User: A phenylalanine on a strand of the putative pre-16S rRNA nuclease from Fibrobacterota lies in the site this nanobody is designed to cover. How do the two proteins meet?

Target: MKYLCIDFGERRVGLAVGDSELRFAFPRETIDRQIQDLWSRLAEIVTNEKIDSFVVGMPFHPDGRKDGKNIVVEAFIEELKEHFPEKSIFTQDESYSSVQALQQTSYMSRKKKKDKGIVDRAAAAIILQNWLDGNI

Starting nanobody: EVQLVESGGGLVQPGGSLTLSCAASGSTFSKLSVAWYRQAPGKKRELVAGISIYGIPKYMDSVKGRFTISRDNAKNSVYLQMNSLRAEDTAVYYCAAFDLTPDGLSLYWGQGTLVTVSS

This is the structural model for those sequences.
Amino acid sequence: MKYLCIDFGERRVGLAVGDSELRFAFPRETIDRQIQDLWSRLAEIVTNEKIDSFVVGMPFHPDGRKDGKNIVVEAFIEELKEHFPEKSIFTQDESYSSVQALQQTSYMSRKKKKDKGIVDRAAAAIILQNWLDGNI
Amino acid sequence: EVQLVESGGGLVQPGGSLTLSCAASGSTFSKLSVAWYRQAPGKKRELVAGISIYGIPKYMDSVKGRFTISRDNAKNSVYLQMNSLRAEDTAVYYCAAFDLTPDGLSLYWGQGTLVTVSS
């Protein structure tokens, strides 16, 4: 089973891919919605990499409340169902994937740190790895 | 096409240490994610540790705190430092490289290096 993990943001969408047999998540790419169409690019990736299912990061709040980020992600999931009605969509609760990605990439050169998308796709890989570890 | 050569396996006593190396050739190493898998006799191959193109490590719970994965892009190499070795760590260790292209994921395997932990 091949999974595409989506760390959704309104501007930048971080992507990771993983395989249930290999049980390892790979940072894939970051889609900047200001320069390319999200749905066209997602359709290409799903086709080219033969994605079976999606994993979508959902902000986790220990007190159970939802915020504006949760609402945006929930709306994105409904759009995702419309574009890929035959694919399964799973959610993975996450609180600290972006902070963890920043800490894990803090050693990188200034040149690489200017690519803001690195943190986004590293965060997606953390989300997917956590999902694989808990569900496969 | 990517070629991978593992080295550093051998016989070690429980509690001992080994460093495994995986040298890659035939592609741009900096765009490869690399992981170590192991297979004990009669068991399925299992993930041990992996390291992404950005140097982000992942460890399975059984090795967390004892093993450290690292990469050196200048030497086209990935290392697995194995400390506090146990009998259950005995296996053939395989390096795997993951080349993520626009057309999909290509997977390359090394031939393996044997690690034996025995008193």

Advisor: That residue, target Phe26, touches binder Ser33 in CDR1 and Phe98 and Leu105 in CDR3, with each chain numbered sequentially. CDR2 lies against target Pro27 and nearby helices. All structures and binding effects here are computed predictions, not measurements.

User: What does Ser52Asn in the binder's CDR2 do?

Advisor: It is predicted to strengthen binding, and the variant becomes the current lead. Both serine and asparagine rest against target Pro27, while binder Tyr54 stops packing against target Arg121. The longer amide may fit better, but the contacts offer no clear explanation.

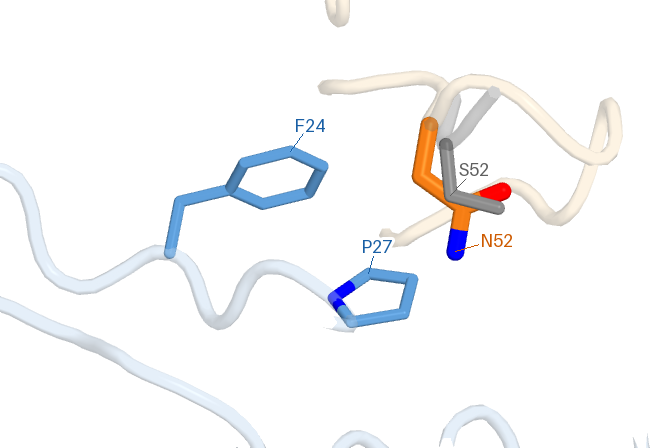
Ser52Asn beside target Phe24 and Pro27, with the old side chain gray, the new one orange and target residues blue. Only one of the repeated predictions is pictured each time, with dashes for its possible hydrogen bonds; the text counts only contacts that most of the models share.

User: And Tyr54Val, in the same loop?

Advisor: This variant ranks worse than the current lead. The tyrosine contacts target Pro27, Met108 and Ile118, and hydrogen-bonds to target Arg121 and, through the backbone, Tyr107. Valine keeps Met108 and Ile118 and adds target Thr105, but loses Pro27 and the hydrogen bonds. It probably lacks the reach and polar tip this spot favors.

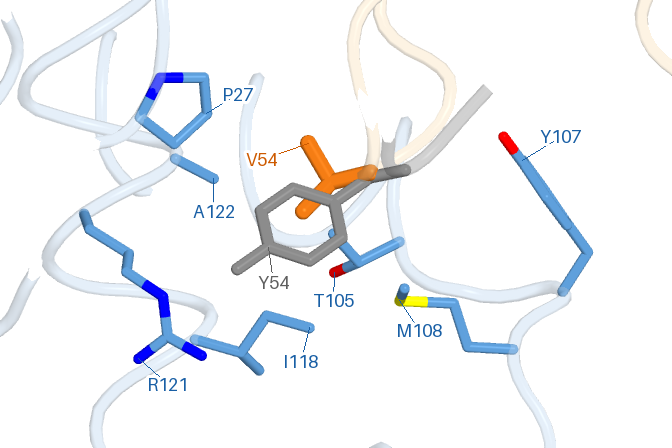
Tyr54Val among target Pro27, Thr105, Tyr107, Met108, Ile118 and Arg121.

User: How does Gly104Tyr in CDR3 fare?

Advisor: It is predicted to weaken binding. The glycine only grazes target Glu49, and tyrosine only grazes target Asn48. The ring gains no real packing, and the loop may miss glycine's backbone freedom.

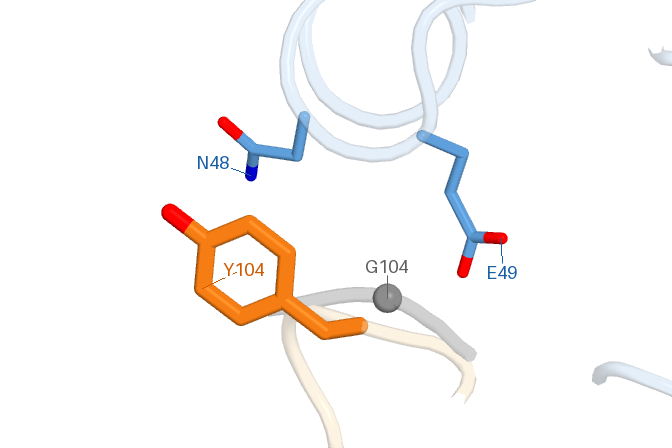
Gly104Tyr near target Asn48 and Glu49.

User: What about Lys58Tyr together with Gly104Met?

Advisor: The pair ranks far worse, and no reliable complex is predicted. In the current lead, CDR2's Lys58 lies against target Phe24 and Gln129 and forms a salt bridge with target Asp133. Tyrosine cannot supply that charge, a plausible cost, though replacing the CDR3 glycine may also contribute.

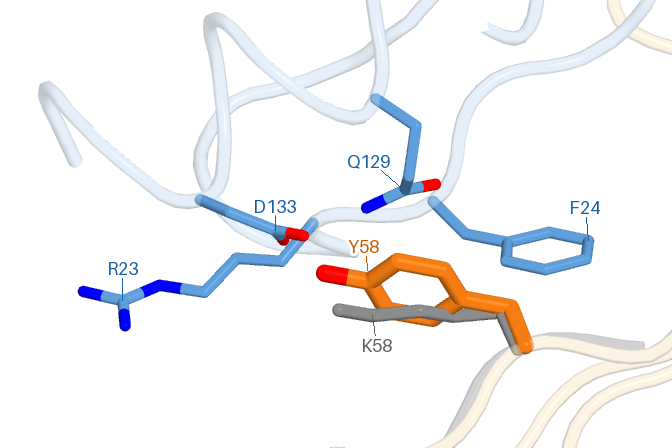
Lys58Tyr, laid onto the earlier design's pose, near target Arg23, Phe24, Gln129 and Asp133.

User: This round combines Ser33Glu and Leu100Phe. What happens?

Advisor: The result is a far poorer predicted binder, with no trustworthy placement on the target. Beforehand, binder Ser33 touches target Phe26, and CDR3's Leu100 touches target Val17 and Arg28. Burying a charge against Phe26 could be costly, or the new ring could crowd the strand; this round cannot separate the two.

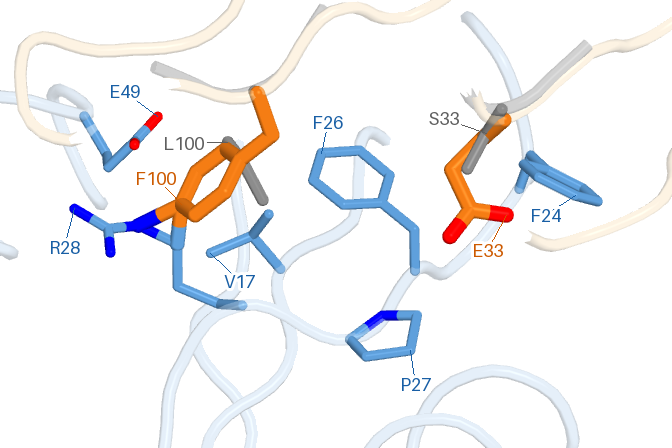
Ser33Glu and Leu100Phe with target Val17, Phe26, Arg28 and Glu49.

User: What does Tyr54Pro do?

Advisor: It is predicted to weaken binding greatly. Proline meets target Gln104, Thr105 and Tyr107 in place of the tyrosine's packing and hydrogen bonds. Binder Asn52 also leaves target Pro27, while binder Trp109 gains target Leu22. Proline's constrained backbone may reshape CDR2 and shift the whole nanobody.

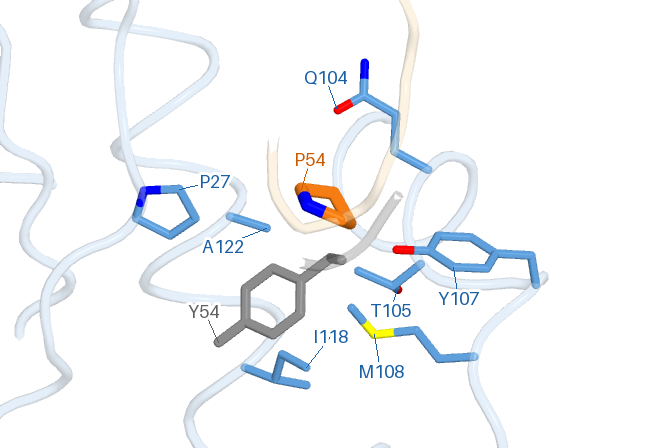
Tyr54Pro with target Pro27, Gln104, Thr105 and Tyr107.

User: And Asn52Ser with Tyr54Asp?

Advisor: Together they rank far worse, leaving the bound arrangement uncertain. Restoring serine beside target Pro27 undoes the earlier gain. Aspartate probably adds to the loss by putting a short, charged group where the ring meets hydrophobic target Pro27, Met108 and Ile118.

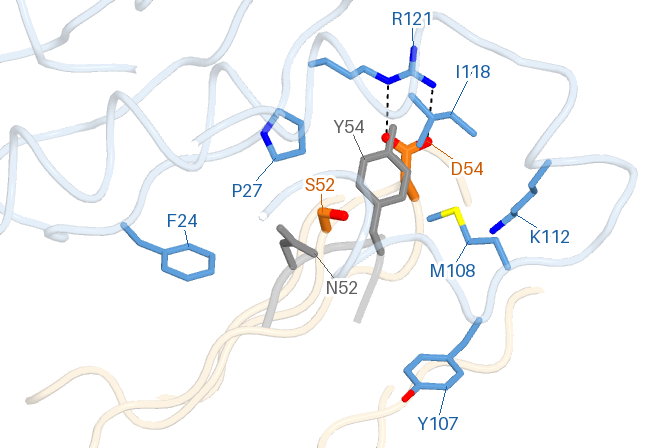
Asn52Ser and Tyr54Asp with target Pro27, Met108, Ile118 and Arg121.

User: How do Gly55Asn and Gly104Asp compare with the current lead?

Advisor: They make a poorer predicted binder, despite added contacts. In CDR2, Asn55 rests on target Tyr107, which glycine only brushes. Binder Asp104 and Asp103 form salt bridges with target Lys2 and Arg28 respectively, but Asp104 also sits near target Glu49. That repulsion, or lost flexibility at either glycine, may outweigh the gains.

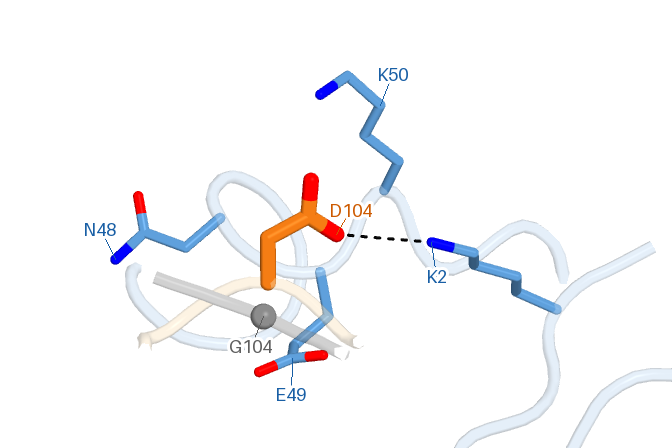
Gly104Asp near target Lys2, Asn48, Glu49 and Lys50.

User: What comes of Val34Met with Leu100Phe?

Advisor: This pair is predicted to strengthen binding greatly, and both mutations join the current lead. Binder Phe100 keeps leucine's contacts with target Val17 and Arg28 and extends to target Phe26 and Glu49. In CDR1, Met34 just reaches target Phe24, whereas valine has no steady contact. Binder Leu105 also gains a backbone hydrogen bond to target Glu49, and binder Tyr54 meets target Ala122.

The broader ring plausibly covers the strand better, although methionine may share the credit. The result also points to Ser33Glu as the likelier problem in the earlier pairing.

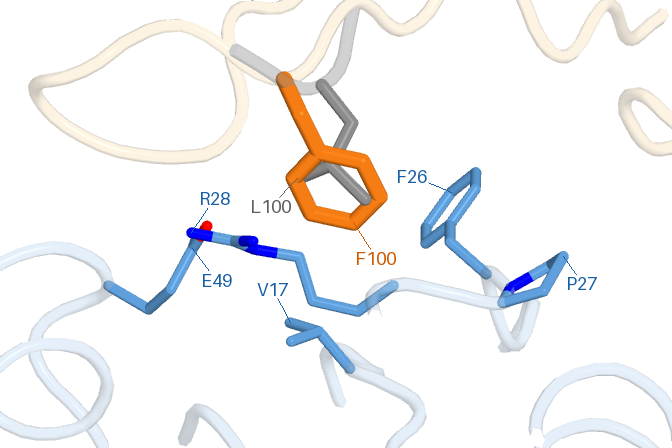
Leu100Phe with target Val17, Phe26, Pro27, Arg28 and Glu49.

User: What about Gly50Arg in CDR2?

Advisor: It ranks far worse, and no dependable pose emerges. The glycine lies at the edge of contact with target Phe24, so there is probably little room for a long, charged side chain.

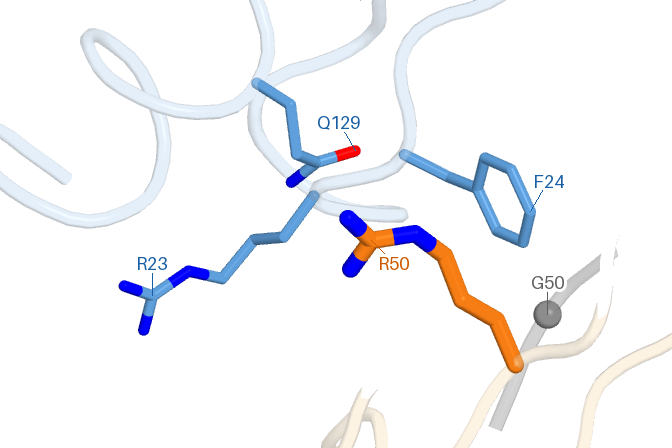
Gly50Arg near target Arg23, Phe24 and Gln129.

User: And Asp103Ser in CDR3?

Advisor: The mutation is predicted to be harmful. Aspartate skims target Asn48 and Lys50, while serine skims only Asn48, and binder Leu107 gains contact with target Leu22. A weak attraction to Lys50 may be lost, but such marginal contacts settle little.

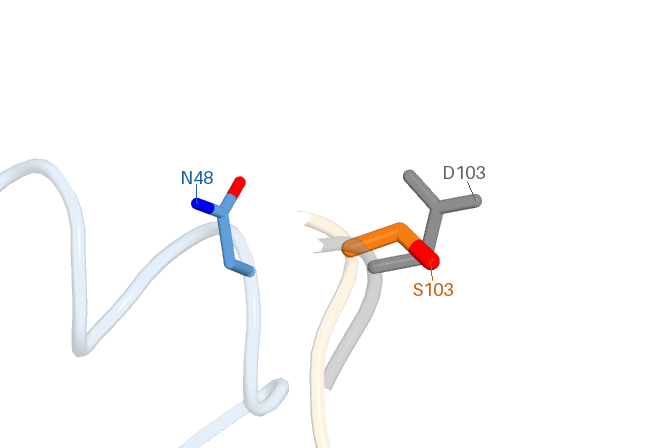
Asp103Ser beside target Asn48.

User: How does Ser33Asn with Pro57Ile turn out?

Advisor: It gives a better predicted binder, which becomes the current lead. Binder Asn33 rests on target Phe26 as serine does, neither residue at CDR2 position 57 steadily touches the target, and binder Tyr54 loses target Ala122. The contacts do not explain the gain, which could come from a closer fit at 33 or a freer backbone at 57.

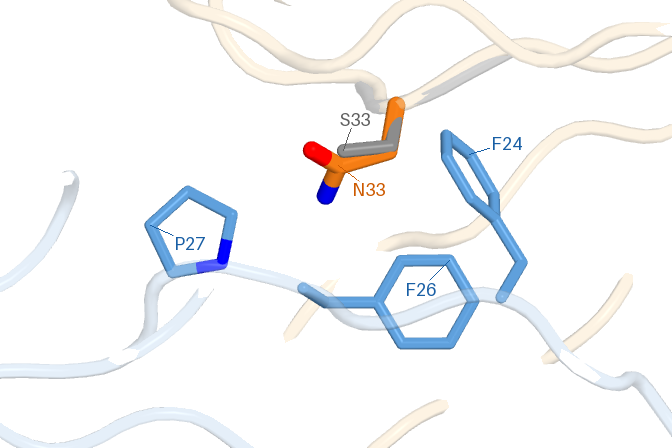
Ser33Asn with target Phe24, Phe26 and Pro27.

User: What does Asn33Phe do from there?

Advisor: It is predicted to weaken binding sharply. The ring keeps target Phe26 and adds Pro27, and binder Leu47 gains target Phe24. However, binder Ala35 loses Phe24, binder Ile53 loses Pro27, and binder Tyr54 loses its backbone hydrogen bond to target Tyr107. The extra bulk seems to push its neighbors off their partners.

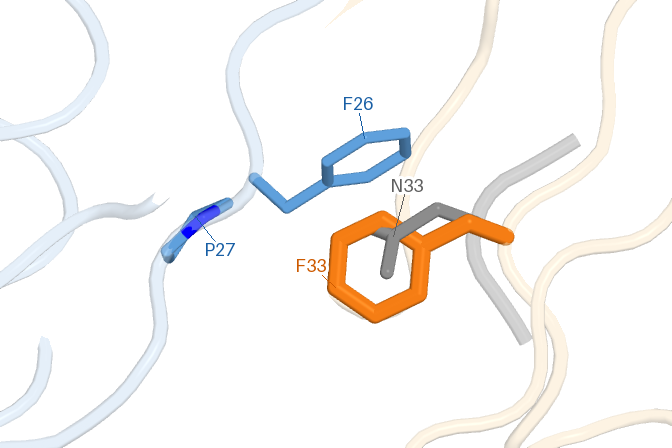
Asn33Phe beside target Phe26 and Pro27.

User: What about Phe98Tyr in CDR3?

Advisor: That variant ranks far worse. Either ring lies against target Leu22 and Phe26, so the contacts alone give no reason. One possibility is that the added hydroxyl is buried in a hydrophobic spot, giving up water without finding a good hydrogen-bond partner.

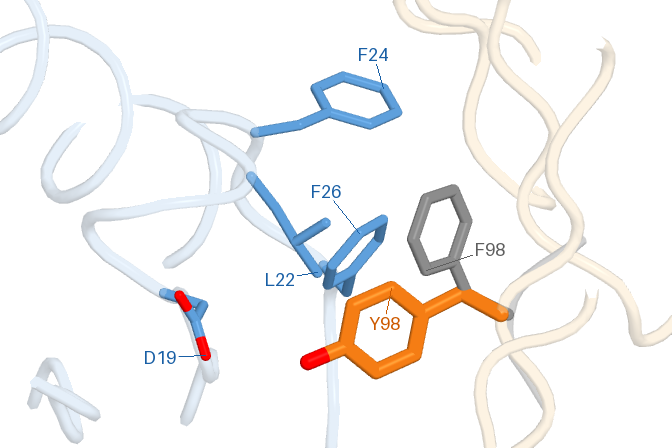
Phe98Tyr with target Asp19, Leu22, Phe24 and Phe26.

User: And Tyr54Ile combined with Gly104Tyr?

Advisor: The combination is predicted to be very harmful. Isoleucine retains target Pro27, Ile118 and the backbone bond to Tyr107, and adds target Ala122, but loses target Met108 and the Arg121 hydrogen bond. Binder position 104 still only brushes target Asn48 and Glu49. Both mutations may cost something, since Gly104Tyr alone ranks worse in an earlier round.

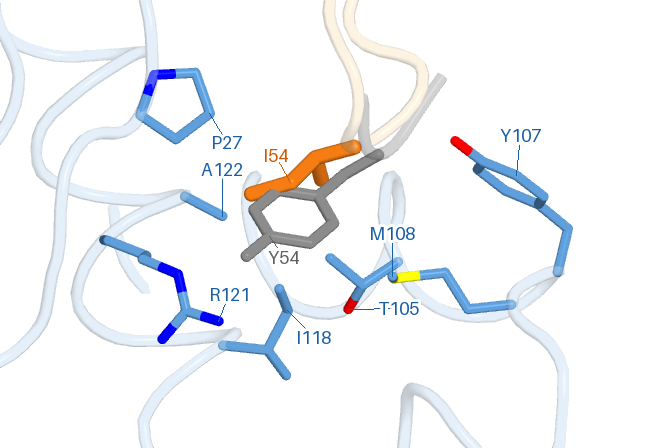
Tyr54Ile among target Pro27, Tyr107, Met108, Ile118, Arg121 and Ala122.

User: How do Asn52Ser and Asp103Phe fare together?

Advisor: They rank worse than the current lead. Binder Ser52 still touches target Pro27, and Phe103, like aspartate, hardly reaches target Asn48. Binder Ile53 loses Pro27, though binder Tyr54 gains packing against target Arg121 and binder Gly55 a backbone hydrogen bond to target Tyr107. The loss fits the earlier preference for Asn52, but either mutation could contribute.

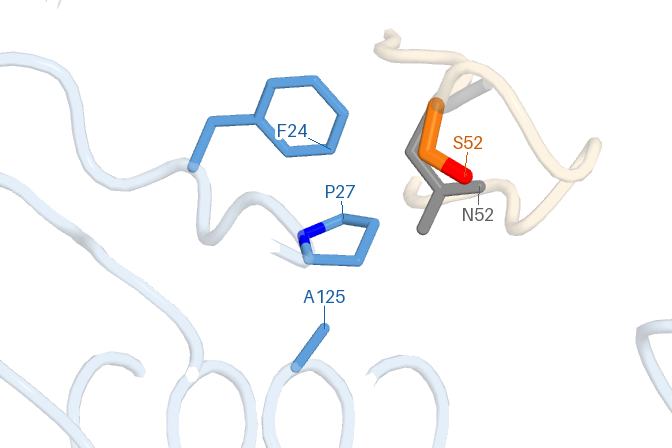
Asn52Ser with target Phe24, Pro27 and Ala125.

User: Which design ranks best overall, and what does this target want from a binder?

Advisor: The best carries Ser33Asn, Val34Met, Ser52Asn, Pro57Ile and Leu100Phe. It ranks far better than the start, and its interface is confidently predicted.

Its sequence: EVQLVESGGGLVQPGGSLTLSCAASGSTFSKLNMAWYRQAPGKKRELVAGINIYGIIKYMDSVKGRFTISRDNAKNSVYLQMNSLRAEDTAVYYCAAFDFTPDGLSLYWGQGTLVTVSS

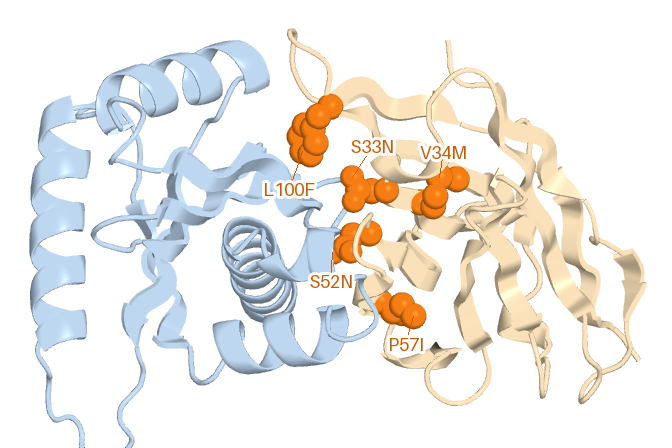
The whole final complex, with the target pale blue, the binder pale orange and side chains that differ from the start as orange spheres.

The predictions favor hydrophobic cover around target Phe26 and Leu22, supplied by binder Phe98, Phe100, Leu105 and Leu107, with framework Tyr37 hydrogen-bonding to the Leu22 backbone. Binder position 98 prefers phenylalanine to tyrosine, while Phe100 is favored in company with Met34. Position 33 suits a small, neutral side chain, with asparagine favored alongside Ile57.

In CDR2, they favor Asn52 against target Pro27, and Tyr54 over every replacement tried, probably because it combines broad packing with a hydrogen bond to target Arg121. Binder Ile56 adds hydrophobic contact with the target's helices, and Lys58 appears worth keeping opposite target Asp133.

On the binder, the predictions argue against a bulky ring or, less certainly, a negative charge at 33, arginine at 50, and replacing Asp103 or Gly104. Added contacts alone are a poor guide: this target appears to favor side chains that extend the packing while leaving their neighbors in place.